# Mutating a nanobody against a DUF488 domain-containing protein

The target is a DUF488 domain-containing protein.

Target sequence: MSEIRIKRVYDAPAGDDGYRVLVDRLWPRGISKERAVLDDWWKDIAPSPELRKWFGHEPERFAEFAEKYRAELSTGTAAPARMRDAAAHLGAGENVTLLYGAKDPKFNQAYVLRDWMGANMTKA

Starting nanobody, numbered sequentially rather than by an antibody scheme: EVQLVESGGGLVQPGRSLTLSCAASGFTVDDYRMGWYRQAPGKQRELVAAIDDDIPSYADSVKGRFTISRDNAKNSIYLQMNSLRPEDTALYYCAADYGDDPFSYWGQGTQVTVSS

In silico complex, binder last:
């Protein structure tokens, strides 16, 4: 069953990654496009620069960060197209893997985005 | 092909100002972390300033005197250097986080010499 996953961009590509999409605003440090093996780069749905600066990878801020980021996803203009892209791949039986550069596997924007997309996919 | 071309260096008197420019081709500067490094004779290369998604950072030795900026329309970054001192004398490099190593892409550099 196809699903939306998250994975560090530095981890090796796997055959079942499916559609591999970078969700960082900026290119991740220390990896070439050849090694990243992306299918797409959704820089327009990443958290705003102001929100990223405010969060500063502080775990105690993550709950509020997640709430603010979900608000950006809900009120911004980028998410509808990216949701349609994901739904097309999932509907064709392909996983969608959201790639991110952050070290923390939980306190990062890709974790929030995956959960937000899952909650909002059925409303299309 | 990725290229970074620095310009604007020169010989200036202490207390004066210079603006360095770095034109990029082969990639969009807005998508990458960009920075300025310098290397004085006999010294190790040091980070002077960086810009991360509109957030600048500076080495302590240049805070308050140097300003990094980006112009997306010209696909360029700049270093405004005010109140120059003899210890700012160095070869200045533009750098980008483009490849497999952090800040692994460099220009050829532009010389800044601060001397009376």
């Amino acid at each position: 069953m196809s699903e939306i996953r998250i994975k560090r961009v530095y981890d090796a590509p796997a055959g079942d990654d499916g559609y591999r999409v970078l969700v960082d605003r900026l290119w991740p440090r220390g990896i070439s496009k050849e090694r990243a093996v992306l299918d797409d780069w959704w820089k327009d749905i990443a958290p705003s620069p102001e929100l990223r600066k405010w969060f500063g990878h502080e775990p105690e801020r993550f709950a509020e960060f997640a709430e603010k980021y979900r608000a950006e996803l809900s009120t911004g203009t980028a998410a509808p197209a990216r949701m349609r892209d994901a739904a097309a791949h999932l509907g064709a039986g392909e996983n969608v893997t959201l790639l991110y550069g952050a070290k923390d596997p939980k306190f990062n924007q890709a974790y929030v985005l995956r959960d937000w997309m899952g909650a909002n996919m059925t409303k299309a | 092909e990725v290229q970074l071309v620095e310009s604007g260096g020169g010989l200036v008197q202490p207390g004066r100002s210079l603006t360095l420019s770095c034109a990029a081709s082969g990639f969009t500067v807005d998508d990458y972390r960009m920075g300025w490094y310098r290397q004085a004779p006999g010294k190790q290369r040091e980070l002077v300033a960086a810009i991360d998604d509109d957030i600048p950072s500076y080495a302590d030795s240049v805070k308050g005197r140097f300003t990094i900026s980006r112009d997306n329309a010209k696909n360029s970054i700049y270093l405004q250097m005010n109140s120059l001192r003899p210890e700012d004398t160095a070869l200045y490099y533009c750098a980008a986080d483009y490849g497999d190593d952090p800040f692994s892409y460099w220009g050829q550099g532009t010389q800044v010499t601060v001397s009376s």

All structures and outcomes here are computed predictions, untested by experiment.

1. Asp54Leu in the binder's CDR2: keep or toss, binding-wise? Either, as predicted binding is about the same. Aspartate has no consistent partner here, while leucine rests against the target's Pro49. That nonpolar contact brings no clear benefit in this setting, and the starting design remains the best so far.

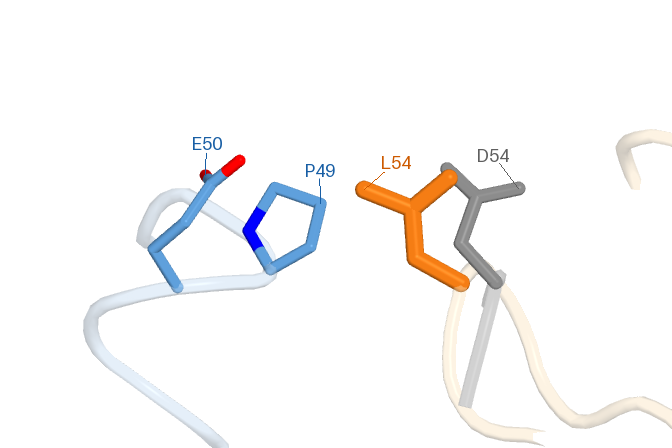
Asp54Leu beside target Pro49 and Glu50, with the old side chain in gray, the new one in orange and the target's residues in blue. Each close-up shows one of several predicted models, with close polar atoms joined by dashes; the text follows the consensus of the predictions, so the two can differ.

2. Is Arg33Trp, in CDR1, predicted to make a stronger binder than the best design so far, or a weaker one? Neither; it is about equivalent and is not kept. Tryptophan still lies against target Arg29 and removes a positive charge near target Arg29 and Arg52. However, it gives up arginine's contact with target Leu26 and hydrogen bond to the target's Trp27 backbone, and binder Asp53 stops packing against Arg52. The relief and the losses may cancel.

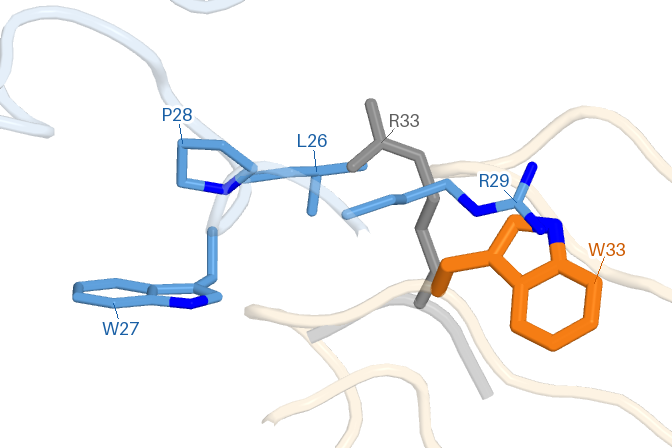
Arg33Trp with target Leu26, Trp27, Pro28 and Arg29.

3. Is binding diminished by Asp31Met + Pro102Tyr + Phe103Tyr? Yes, predicted binding falls sharply, and the variant has no reliable placement on the target. In CDR1, Asp31 forms a salt bridge with target Lys43, which methionine cannot replace. In CDR3, Pro102 grazes target Arg29 and Gly30, and Phe103 leans on Arg29. Losing the salt bridge is a plausible cause, but the three mutations cannot be separated here.

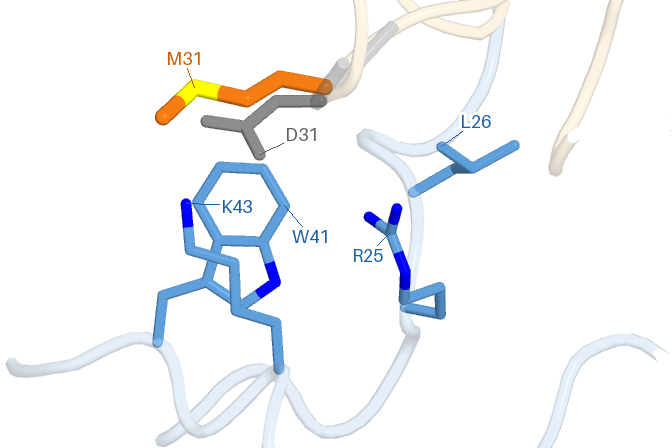
Asp31Met, overlaid on the earlier design's pose, with target Arg25, Leu26, Trp41 and Lys43.

4. Arg33Asp + Asp100Ser + Phe103Lys: keep or toss? Toss; modelled binding worsens. Binder Asp33 gains a salt bridge with target Arg29 but lacks arginine's hydrogen bond to target Trp27. In CDR3, Ser100 only brushes target Ile31, whereas aspartate hydrogen-bonds to target Ser32 and pairs with Arg35. Binder Lys103 also loses phenylalanine's contact with Arg29. These losses seem to outweigh the new charge pair.

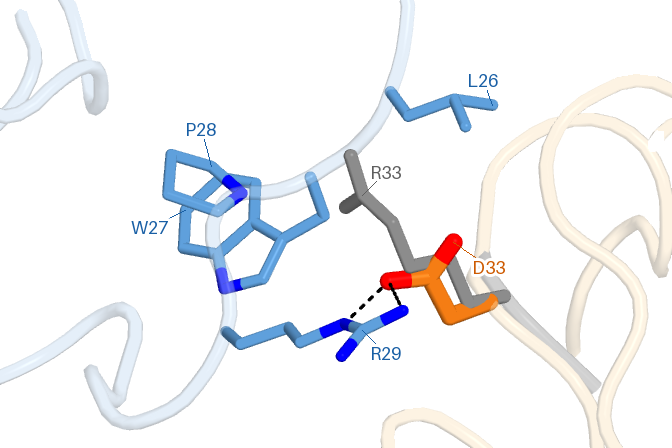
Arg33Asp beside the target stretch from Leu26 to Arg29.

5. Which better describes the Tyr98Phe variant, a stronger binder or a weaker one? A weaker one in the prediction, with an uncertain binding position. This CDR3 tyrosine makes only glancing contact with target Trp27, Ile31 and Ser32, and phenylalanine removes just its hydroxyl group. The contacts do not explain the decline.

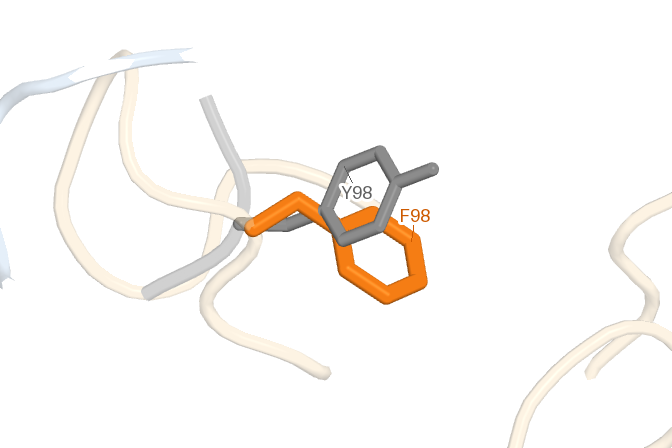
Tyr98Phe, with no target residue near enough to be drawn.

6. Does Asp31Gln diminish binding to the target? Yes, the predicted loss is large, and no dependable complex emerges. Binder Asp31 sits against target Trp41 and Lys43, pairs with the lysine's charge and shares a backbone hydrogen bond with target Trp27. Glutamine is still polar, but it is longer and neutral, which suggests that this site needs a short, negative side chain.

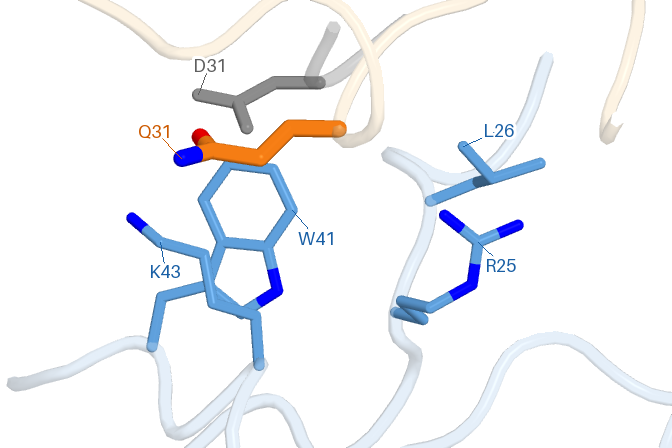
Asp31Gln among target Arg25, Leu26, Trp41 and Lys43.

7. Asp52Ser + Asp53Thr + Asp100Tyr: worth keeping for binding? No; computed binding is far worse, and the variant cannot be placed with confidence. In CDR2, Asp52 pairs with target Arg52, and Asp53 with target Arg25 and Arg52. In CDR3, Asp100 pairs with target Arg35. All the replacements are neutral, so the arginines probably lose their charge partners, though each mutation's share is unknown.

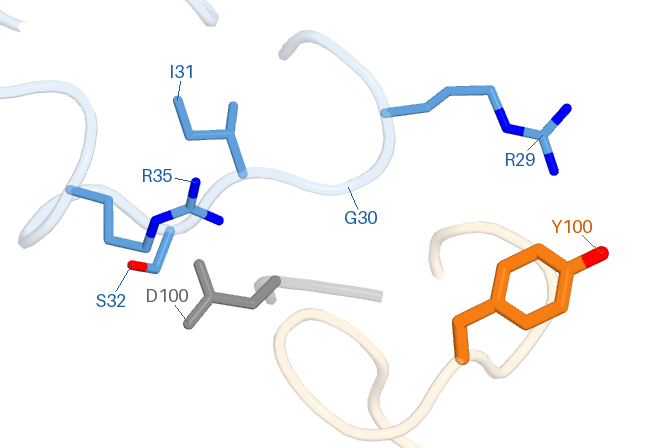
Asp100Tyr, overlaid on the earlier design's pose, with target Arg29 to Ser32 and Arg35.

8. Does Tyr32Trp give a stronger binder or a weaker one? A much weaker one is predicted, with no well-defined position on the target. This CDR1 tyrosine rests against target Trp27. Tryptophan is also aromatic, but its larger double ring may not fit the same space, or may disturb the neighbouring binder Asp31.

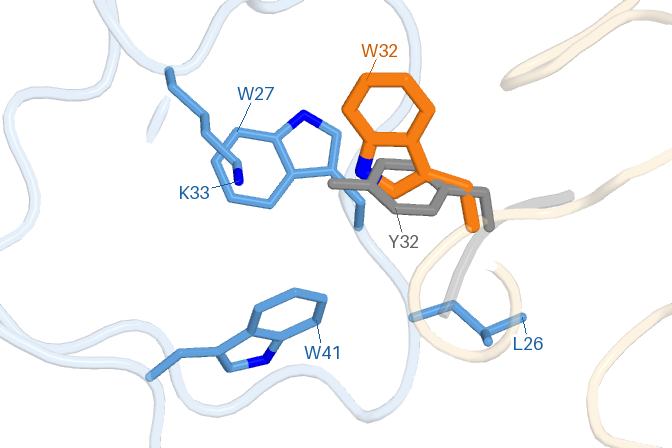
Tyr32Trp with target Leu26, Trp27, Lys33 and Trp41.

9. Is binding diminished in the Pro102Glu variant? No, predicted binding is essentially unchanged. Glutamate lies against target Arg29, which the CDR3 proline only skims. Binder Asp52 gains a salt bridge to Arg29, and binder Asp97 a hydrogen bond to the target's Gly30 backbone. Meanwhile, binder Arg33 lets go of target Leu26 and Trp27, and binder Asp53 loses its packing against target Arg52. The trade appears even, and proline stays.

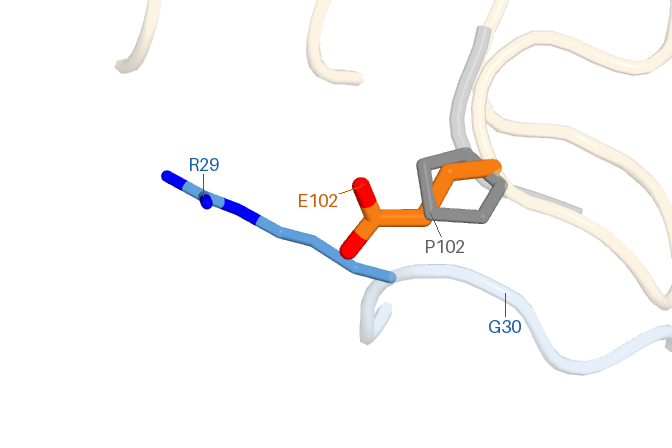
Pro102Glu next to target Arg29 and Gly30.

10. Asp31Ile + Arg33Ile + Asp101Trp: keep or toss? Toss; binding is expected to be far worse, and the bound arrangement is unresolved. The isoleucines cannot reproduce the salt bridge from binder Asp31 to target Lys43 or the hydrogen bond from binder Arg33 to target Trp27. In CDR3, Asp101 hardly reaches target Gly30. Step 6 makes position 31 a likely contributor, without clearing the other two.

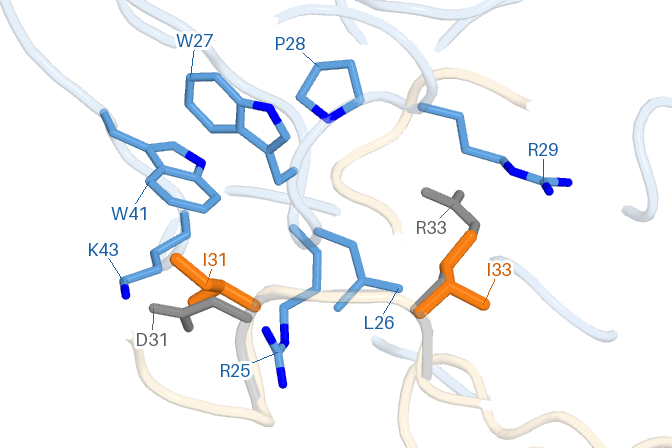
Arg33Ile and Asp31Ile, overlaid on the earlier design's pose, with target Arg25 to Arg29, Trp41 and Lys43.

11. Is the Asp30Ser variant a stronger binder or a weaker one? Neither; it is modelled to bind about equally and is set aside. In CDR1, Asp30 makes a salt bridge and a backbone hydrogen bond with target Arg25, while serine only grazes target Arg25 and Leu26. This charge pair seems dispensable, perhaps because binder Asp53 also pairs with Arg25.

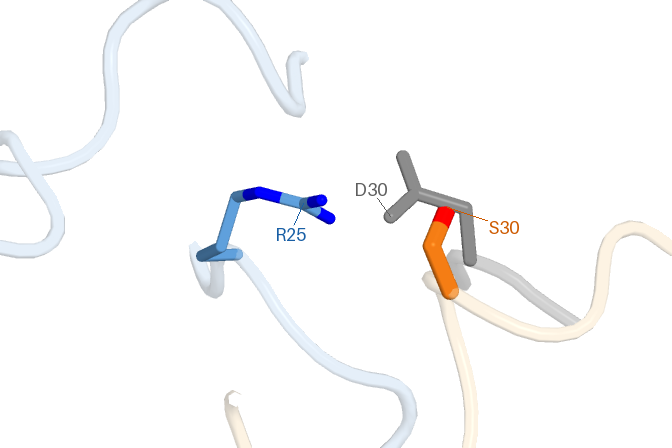
Asp30Ser beside target Arg25.

12. Is binding diminished by Asp30Trp + Arg33Trp + Tyr98Phe? No; predicted binding is enhanced, and all three mutations pass into the best design so far. Binder Trp30 loses the salt bridge to target Arg25 but retains the backbone hydrogen bond. Binder Trp33 lies against target Arg29 without arginine's repelling charge, and binder Phe98 settles against target Trp27. Alone, Arg33Trp is neutral and Tyr98Phe unfavorable, so the gain may come from Trp30 or from the mutations acting together.

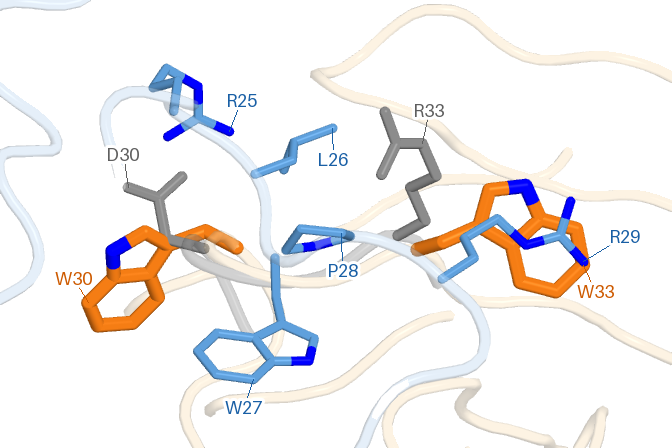
Arg33Trp and Asp30Trp along the target stretch from Arg25 to Arg29.

13. Tyr32Trp on this new background: keep or toss? Toss; predicted binding drops steeply, leaving no trustworthy picture of the complex. Binder Tyr32 now nestles against both Trp27 and Trp41 of the target. Together with step 8, this suggests an aromatic site that suits tyrosine's size and shape and has little room for more.

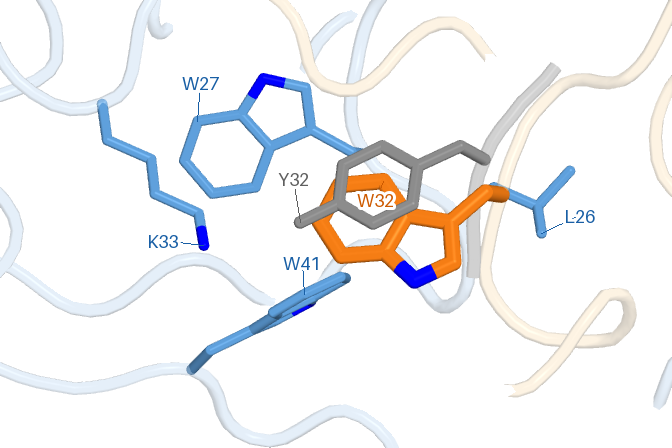
Tyr32Trp near target Leu26, Trp27, Lys33 and Trp41.

14. Which better describes Trp33Arg + Asp52Asn + Asp100Tyr, stronger or weaker than the best design so far? Far weaker, by prediction. Binder Arg33 returns a positive charge beside target Arg29, and binder Asn52 loses the salt bridge to target Arg52. Binder Tyr100 still touches target Ser32 and gains a hydrogen bond to Glu34, but forfeits aspartate's bonds to Ser32 and Arg35. Binder Phe98 swaps its packing against target Trp27 for a backbone hydrogen bond. Poorer charge matching is a likely explanation.

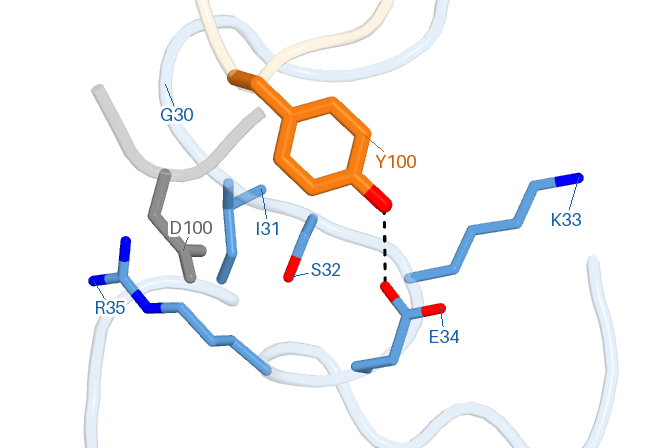
Asp100Tyr with the target stretch from Gly30 to Arg35.

15. Does Trp33Arg alone diminish binding? Yes, computed binding is greatly diminished. Arginine regains its contact with target Leu26 and hydrogen bond to Trp27, but sits close to the target's positive Arg29 and Arg52. Packing is also lost between binder Asp97 and target Arg29, and between binder Phe98 and target Trp27. The two side chains are equivalent in step 2, so tryptophan's advantage seems to depend on binder Trp30, Phe98 or both.

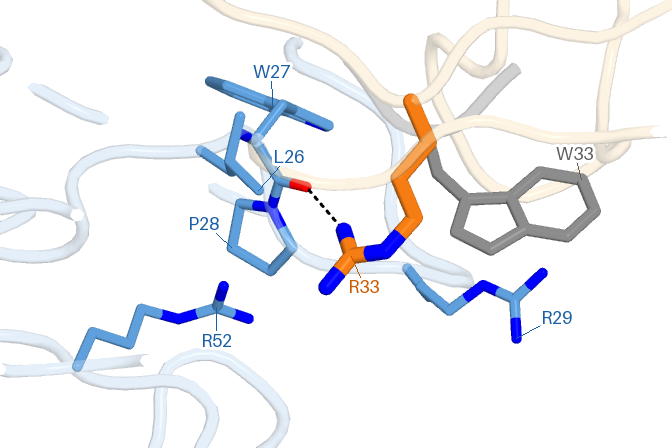
Trp33Arg with target Leu26 to Arg29 and Arg52.

16. Asp31Ile + Asp52Gly + Gly99Leu: keep or toss, binding-wise? Toss; modelled binding is much worse, with no convincing bound position. The first two mutations remove the charge partners of target Lys43 and Arg52. In CDR3, Gly99 shares a backbone hydrogen bond with target Ile31, which may need a loop shape that leucine adopts less easily. Any of the three could contribute.

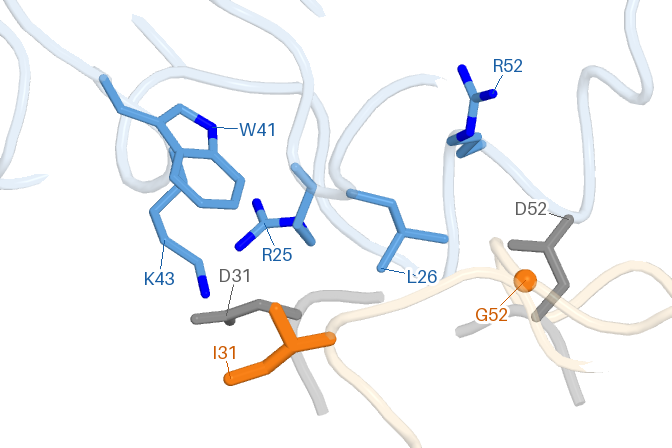
Asp31Ile and Asp52Gly with target Arg25, Leu26, Trp41, Lys43 and Arg52.

17. Does Trp33Ile make a stronger binder or a weaker one? A weaker one is predicted, though the drop is smaller than with arginine. Isoleucine and tryptophan both touch target Arg29, and neither repels it. The difference may lie in tryptophan's broad aromatic face, which can attract arginine's flat, charged group through a cation–π interaction.

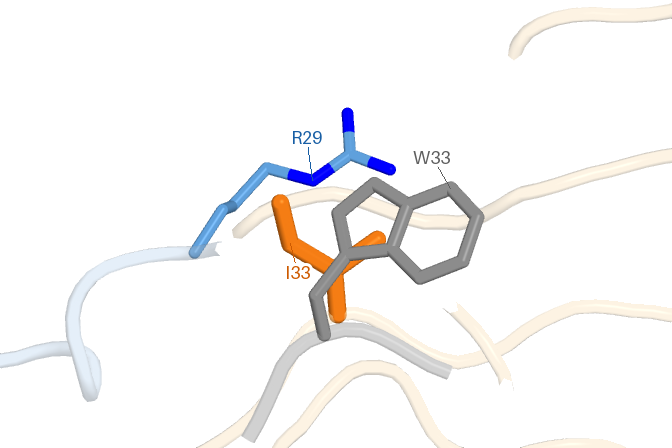
Trp33Ile beside target Arg29.

18. Is binding diminished when Asp54Leu is added to the best design so far? No; predicted binding improves, and the mutation is kept. Aspartate has no lasting contact, whereas leucine rests on Pro49 and Glu50 in a target helix. In step 1 it packs against Pro49 alone and makes no clear difference, so the intervening mutations may position CDR2 to make better use of it.

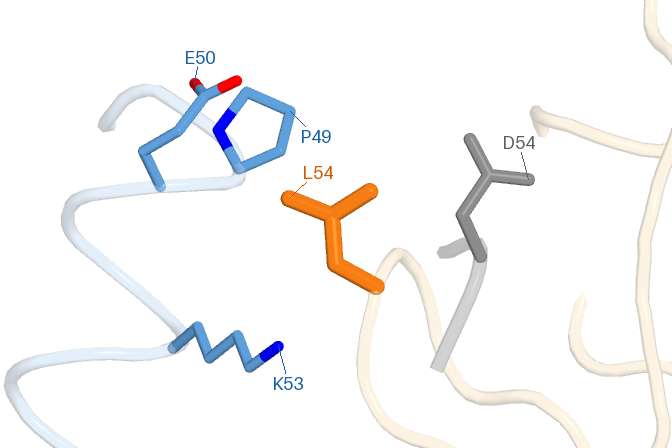
Asp54Leu with target Pro49, Glu50 and Lys53.

The best design overall carries Asp30Trp + Arg33Trp + Asp54Leu + Tyr98Phe. It is predicted to bind far better than the starting nanobody, with moderate confidence in the modelled interface.

Final sequence: EVQLVESGGGLVQPGRSLTLSCAASGFTVWDYWMGWYRQAPGKQRELVAAIDDLIPSYADSVKGRFTISRDNAKNSIYLQMNSLRPEDTALYYCAADFGDDPFSYWGQGTQVTVSS

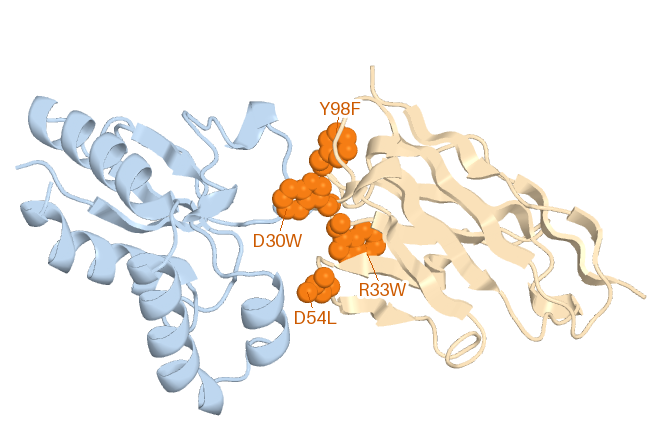
The whole final complex, with the target in pale blue, the binder in pale orange and the side chains that differ from the start as orange spheres.

What does this target want from a binder? The predictions favor aspartates facing its positive side chains: binder Asp31 at target Lys43, Asp52 and Asp53 at target Arg52, Asp53 also at target Arg25, Asp97 at target Arg29, and Asp100 at target Arg35. The case is clearest for Asp31, since Asp52, Asp53 and Asp100 are changed only in combinations and Asp97 is never changed. Backbone hydrogen bonds from binder positions 30, 31 and 99 also hold the target loop that begins at Arg25.

Around these charges, the predictions favor well-fitted aromatic and nonpolar side chains: binder Tyr32 against target Trp27 and Trp41, Trp33 against target Arg29, and Leu54 against target Pro49 and Glu50. The last two help only in the company of other mutations, and binder Trp30 and Phe98 are supported only as part of a group. A mutation that is neutral in one design can therefore be worth retrying in another.

The predictions argue against replacing binder Asp31, enlarging Tyr32 to tryptophan, or removing several paired aspartates at once. With binder Trp30 and Phe98 in place, they also disfavor isoleucine at position 33, and arginine there even more.